Student: The target is 3-dehydroquinate dehydratase from the Terrabacteria group. Its site consists of a strand, neighboring helices and nearby loops, which a 94-residue minibinder meets with its first helix and second strand.

Target sequence: MTRILVLNGPNINILGRRNPGIYGVRTLDEVNRAISEKADTLGVDVSFYQSNLEGELIDRIQQSWGNIDGIVVNPGALTHYGYSLKDALIDAAVPVIEVHLGNIHAREEWRRHSVVADIARGQIAGFGWRSYTSAIEIIAGIIEEESFL

Starting binder: DDDDDDAERAARAGYEFRFAVRLAAIELVARIALRLFAEEMEERDGKPPRMVLDYDPDSGSFSVYLGPEEATVEEAEADVEEFLEEVREEAEAR

In silico complex, binder last:
Amino acid sequence: MTRILVLNGPNINILGRRNPGIYGVRTLDEVNRAISEKADTLGVDVSFYQSNLEGELIDRIQQSWGNIDGIVVNPGALTHYGYSLKDALIDAAVPVIEVHLGNIHAREEWRRHSVVADIARGQIAGFGWRSYTSAIEIIAGIIEEESFL
Amino acid sequence: DDDDDDAERAARAGYEFRFAVRLAAIELVARIALRLFAEEMEERDGKPPRMVLDYDPDSGSFSVYLGPEEATVEEAEADVEEFLEEVREEAEAR
Repeated sequence: MTRILVLNGPNINILGRRNPGIYGVRTLDEVNRAISEKADTLGVDVSFYQSNLEGELIDRIQQSWGNIDGIVVNPGALTHYGYSLKDALIDAAVPVIEVHLGNIHAREEWRRHSVVADIARGQIAGFGWRSYTSAIEIIAGIIEEESFL
Repeated sequence: DDDDDDAERAARAGYEFRFAVRLAAIELVARIALRLFAEEMEERDGKPPRMVLDYDPDSGSFSVYLGPEEATVEEAEADVEEFLEEVREEAEAR
């Protein structure tokens, strides 16, 4: 069974209490439930982790070595300066899809730069919680297709 | 020399298979992007945002995000079609 780690960076723990025009109205628990429901329909296993500390995100990735097949990550603000997280994602040696709830490409110029983007298989931004569920569907498909290699 | 020919055919077949798998993954991304756009339009009354699709042929990575401009359904469908055509043209050039 395909195993996906869903990783969330700083401030994602307070979804539902942030600007709803940018982040939507759902809590992280509600978003994770939607992700789990999508994963169930696909026959994939998902696990969730969120931290406001880059080091804890890195530790969680390392704890997953050999036990996951892909990572869906919303790095939060670490998107723009989280080089240690980037290295941890590289070292995990699995497909990575970067997601964002809001459209980082329609905001300040510094938000458009992602240090993760060049090591990710793709980026989905601006679709709220559907950024995650679409990422699960895509990464599961990529893993399945590439298993025939 | 038959052994050399067999090795060459196997290498070419392996390349063509890996290429077909990669193309299938990108077409999956396009289909999901269309669904995302349709769902956004259903949630927005009469003024859907533009969907941006991008493919980097060097890395093989994709990007799907909403632009700041408004779009028609026809424009969004054209964007997806152009993305698919661009990926297929890159594939054929290899």

Tutor: Every structure and binding outcome we discuss is computed rather than measured. Each mutant is built on the best design so far, the reference, and compared with it.

Student: Binder R35, on the helix, forms a salt bridge with target E137 near the like-charged K38. Binder L66, on the strand, lies against target G126 and F127, and its backbone hydrogen-bonds to N103 and A125. Assume R35N and L66Y are introduced. Is binding predicted to drop?

Tutor: No, it's predicted to stay level, so the reference stands. N35 has no lasting contact, while Y66 keeps N103 and G126 but loses A125 and F127. The salt bridge may be dispensable, though one change could mask the other.

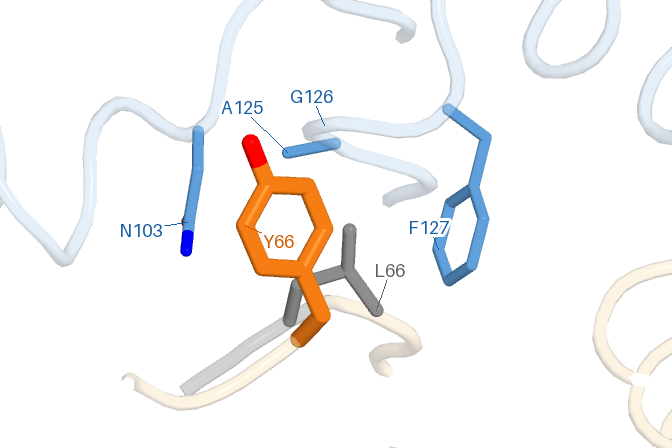
L66Y with target N103, A125, G126 and F127, showing the old side chain in gray, the new in orange and target residues in blue. These views use one predicted model apiece and draw its polar contacts as dashes; the text counts only contacts that most of the models share.

Student: Binder I32 rests against S134, E137 and I138 on a target helix. Would I32Y, together with L66A beside target G126 and F127, strengthen the grip?

Tutor: No, the predicted grip is far weaker, and both are dropped. The binder has no reliable placement, so there are no contacts to interpret. Tyrosine may crowd the helix, or alanine may leave a gap.

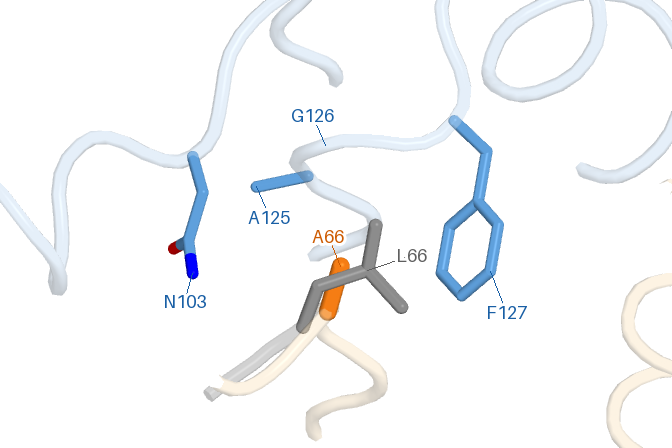
L66A with target N103, A125, G126 and F127.

Student: Binder F17, on the helix, touches F148 and L149 at the target's end. If F17R were adopted, would it be worth keeping?

Tutor: Yes, predicted binding improves, making this the reference. R17 only grazes L149, while binder L28 gains contact with target I138. Arginine may suit an exposed edge, but the contacts don't clearly explain the gain.

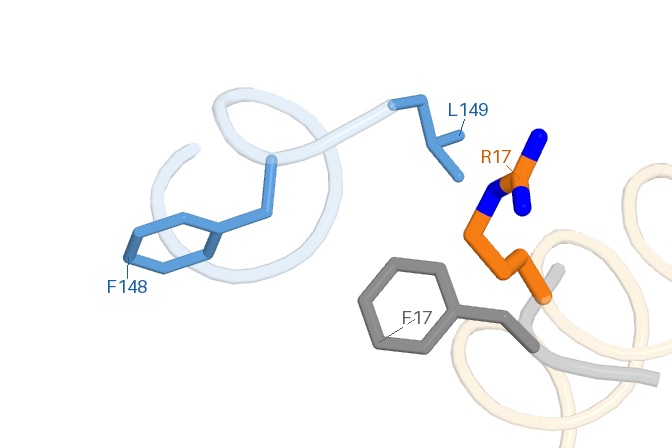
F17R with target F148 and L149.

Student: R17L replaces that arginine at the fringe of target L149. Where does this mutant stand relative to the reference?

Tutor: Level with it in predicted binding, so R17 stays. L17 settles against L149, and binder E40 touches target F127, but the extra contact apparently adds little.

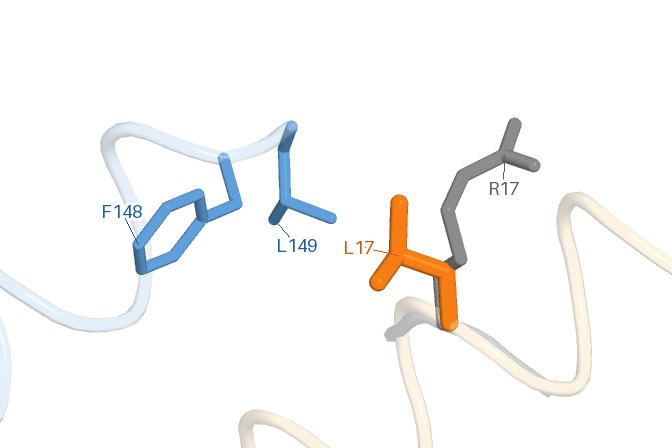
R17L with target F148 and L149.

Student: Binder V21, on the helix, touches target E145, E146 and L149. Binder F62, on the strand, nestles among target I97, R121, G122, I124 and I138, with backbone hydrogen bonds to R121 and Q123. Hypothetically, would V21R with F62Q make binding worse or better?

Tutor: Far worse, the predictions say, and neither is kept. No dependable bound arrangement emerges. Polar glutamine plausibly suits that largely hydrophobic pocket poorly, although R21 could also be responsible.

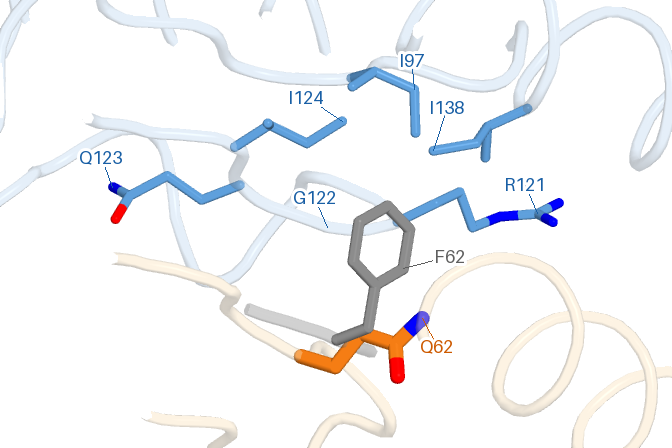
F62Q with target I97, R121, G122, Q123, I124 and I138.

Student: Binder R18, on the helix, just brushes target L149. Is binding diminished in the R18E mutant?

Tutor: No, it is predicted to be about the same, and R18 stays. E18 is equally marginal to L149, which probably explains why reversing the charge matters little.

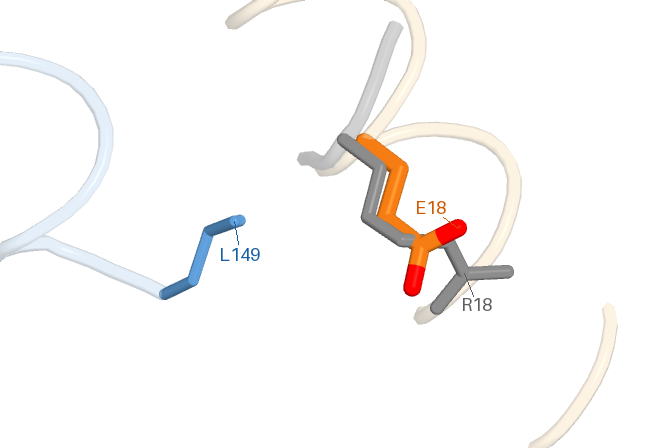
R18E with target L149.

Student: Further along the helix, binder L36 lies against target F127, R130 and S134. Assume L36Q is introduced. Is binding predicted to drop?

Tutor: Yes, it's predicted to drop steeply, so L36 stays. Q36 still reaches F127 and R130 but loses S134. Binder E39 also stops packing against target R130, and binder F62 loses target I97. Glutamine is close to leucine in size, which suggests the trouble is burying a polar amide where a hydrocarbon fits.

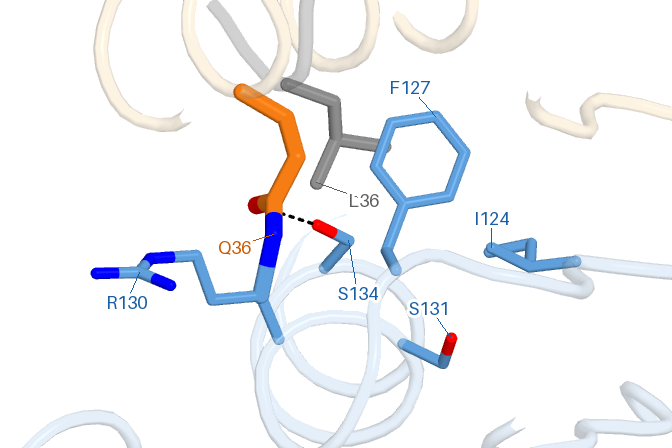
L36Q with target I124, F127, R130, S131 and S134.

Student: On the strand, binder Y65 touches target H105 and A125. Would Y65T strengthen the grip?

Tutor: Yes, it strengthens modelled binding and joins the reference. T65 touches the same two residues, so contacts don't explain it. Threonine branches at its beta carbon and favors strands, which might steady this segment.

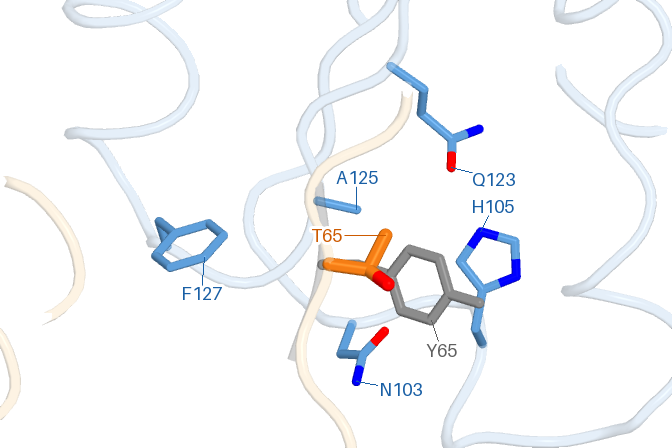
Y65T with target N103, H105, Q123, A125 and F127.

Student: Binder A25, on the helix, touches target I142. Binder L66 now contacts target G126 and F127, with a backbone hydrogen bond to N103. If A25I and L66R were adopted, would they be worth keeping?

Tutor: Yes, computed binding improves, and both carry forward. I25 reaches target E145 as well as I142. R66 keeps leucine's contacts and adds hydrogen bonds to the backbones of target A125 and G126, while binder M51 gains target F127. Fuller packing and extra hydrogen bonding could each help, but their contributions can't be separated.

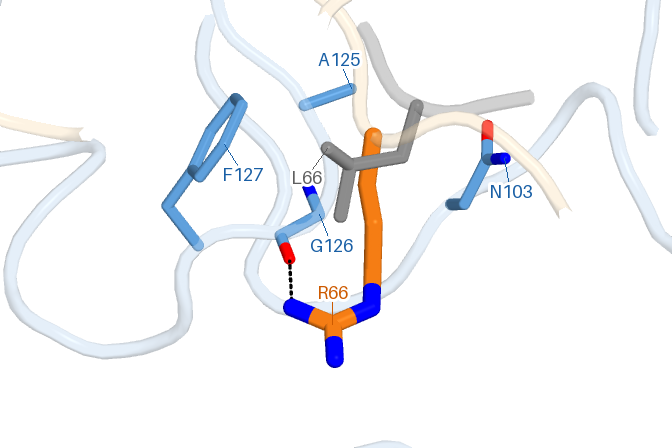
L66R with target N103, A125, G126 and F127.

Student: In this reference, binder T65 touches only target H105. Where does the reversal, T65Y, stand?

Tutor: Level with the reference in the predictions, so T65 remains. Y65 adds target A125, while binder R66 loses target F127. Threonine's earlier advantage may depend on the surrounding residues.

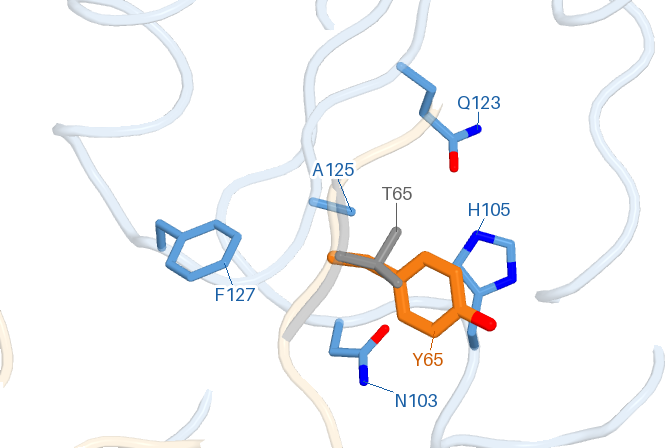
T65Y with target N103, H105, Q123, A125 and F127.

Student: Hypothetically, would T65I, at that same contact with target H105, make binding worse or better?

Tutor: Neither, as modelled, and the reference holds. I65 touches target H105, Q123 and A125. Three quite different side chains fare alike here, suggesting a tolerant position.

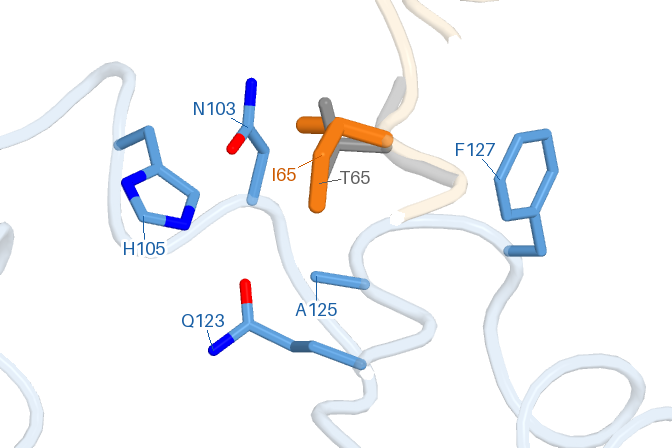
T65I with target N103, H105, Q123, A125 and F127.

Student: Binder R35 still pairs with target E137 near K38. Is binding diminished with R35K?

Tutor: No, predicted binding is undiminished but no better, so R35 stays. Lysine preserves the positive charge, and with it both the salt bridge and the possible repulsion from K38.

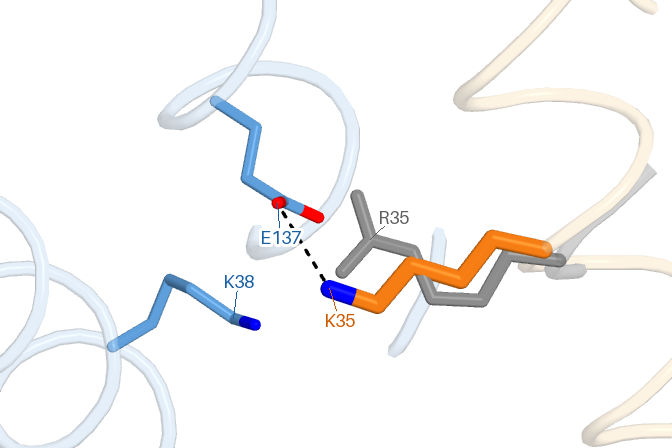
R35K with target K38 and E137.

Student: Binder V64 pairs its strand backbone with target Q123 and A125 and touches F127. Assume V64I is introduced. Is binding predicted to drop?

Tutor: No, it's predicted to hold steady, and V64 remains. I64 makes the same contacts. The hydrogen bonds belong to the backbone, and the extra carbon seems to fit without adding anything useful.

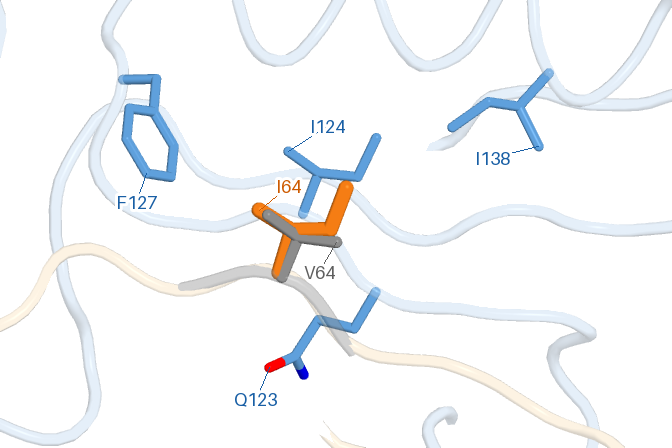
V64I with target Q123, I124, F127 and I138.

Student: Binder R17 skims target L149, and binder I25 sits against target I142 and E145. Would R17I with I25L strengthen the grip?

Tutor: No, the pair weakens the predicted grip and is discarded. Both positions keep their partners, so the contacts offer no explanation. Since leucine is tolerated at 17, the altered branching at 25 is a reasonable suspect, but neither change is tested alone.

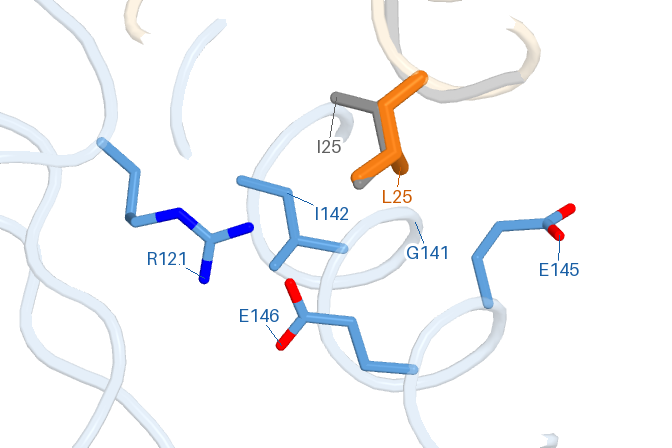
I25L with target R121, G141, I142, E145 and E146.

Student: R35E reverses the binder's charge beside its salt-bridge partner, target E137, and the nearby K38. Would it be worth keeping?

Tutor: Not especially; expected binding barely changes, and R35 stays. E35 loses the bridge and trades a like-charged neighbor in K38 for one in E137. With both charges nearby, this patch may have little preference for either sign.

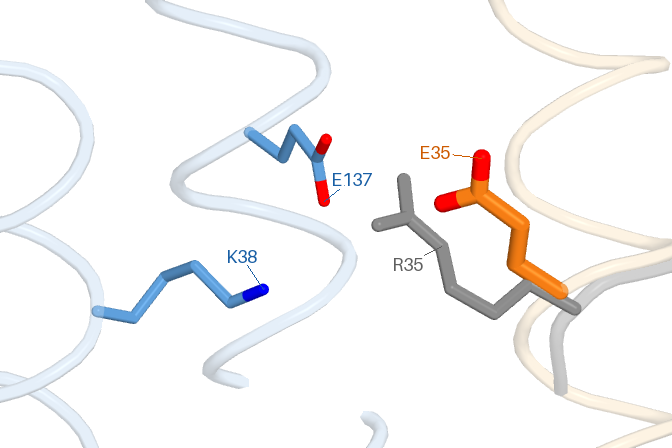
R35E with target K38 and E137.

Student: Binder F62 still fills the pocket lined by target I97, R121, G122, I124 and I138. Where does F62T stand relative to the reference?

Tutor: Far behind in predicted binding, so F62 stays. T62 keeps the backbone hydrogen bonds to target R121 and Q123 but loses all the pocket packing. A new contact between binder S63 and target Q123 doesn't compensate. Strand pairing apparently can't replace the buried ring.

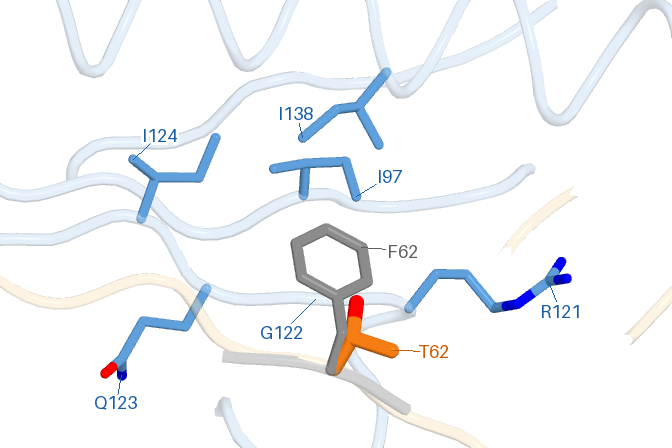
F62T with target I97, R121, G122, Q123, I124 and I138.

Student: Binder M51, on the first strand, touches target F127, while binder F62 occupies that pocket. Is binding diminished with M51Y and F62Y together?

Tutor: Yes, it is predicted to be greatly diminished, and neither is kept. Y51 still touches F127, but Y62 loses target I97, I124 and the hydrogen bond to R121. Binder T65 also loses target H105. The added hydroxyl may keep the ring from seating among the isoleucines, though M51Y may share the blame.

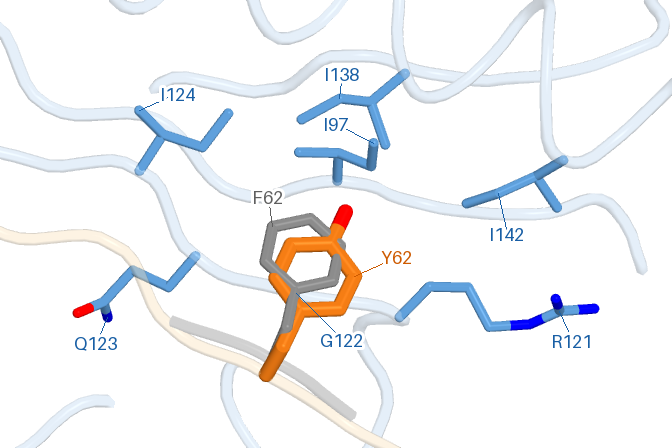
F62Y with target I97, R121, G122, Q123, I124, I138 and I142.

Student: Which design comes out best overall?

Tutor: The one carrying F17R, A25I, Y65T and L66R. It is predicted to bind far better than the start, and its interface is modelled with confidence.

Final binder: DDDDDDAERAARAGYERRFAVRLAIIELVARIALRLFAEEMEERDGKPPRMVLDYDPDSGSFSVTRGPEEATVEEAEADVEEFLEEVREEAEAR

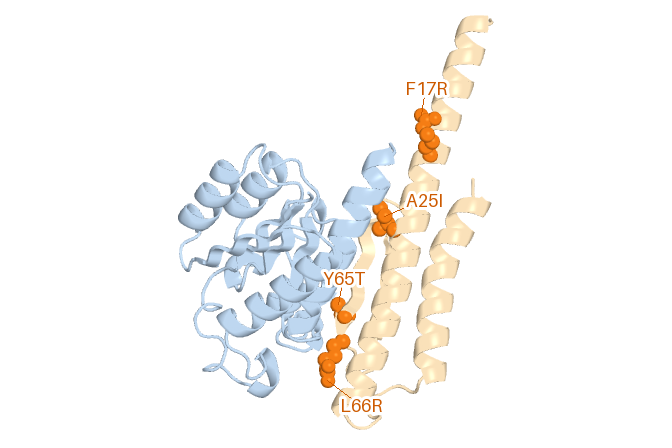
The whole final complex, with the target pale blue, the binder pale orange and side chains that differ from the start as orange spheres.

Student: What does this target want from a binder?

Tutor: The predictions favor a strand whose backbone pairs with target R121, Q123 and A125 through binder positions 62, 64 and 66, with phenylalanine at 62 filling the hydrophobic pocket. Beside it, they favor a nonpolar helix face: binder L36 against target F127 and R130, and binder V21, I25, L28, V29 and I32 along the target helix bearing I138 and I142. Binder E39 and E43 form salt bridges with target R130, though their worth is untested.

Isoleucine at 25 and arginine at 66 are favored as a pair, and arginine at 17 is preferred to phenylalanine. Threonine suits 65, although tyrosine and isoleucine match it in the final setting. Positions 18, 35 and 64 tolerate the changes tried.

Above all, the predictions argue against a small side chain like threonine at 62 or a polar one like glutamine at 36. Paired changes also warn, less directly, against glutamine or tyrosine at 62, I32Y with L66A, and R17I with I25L.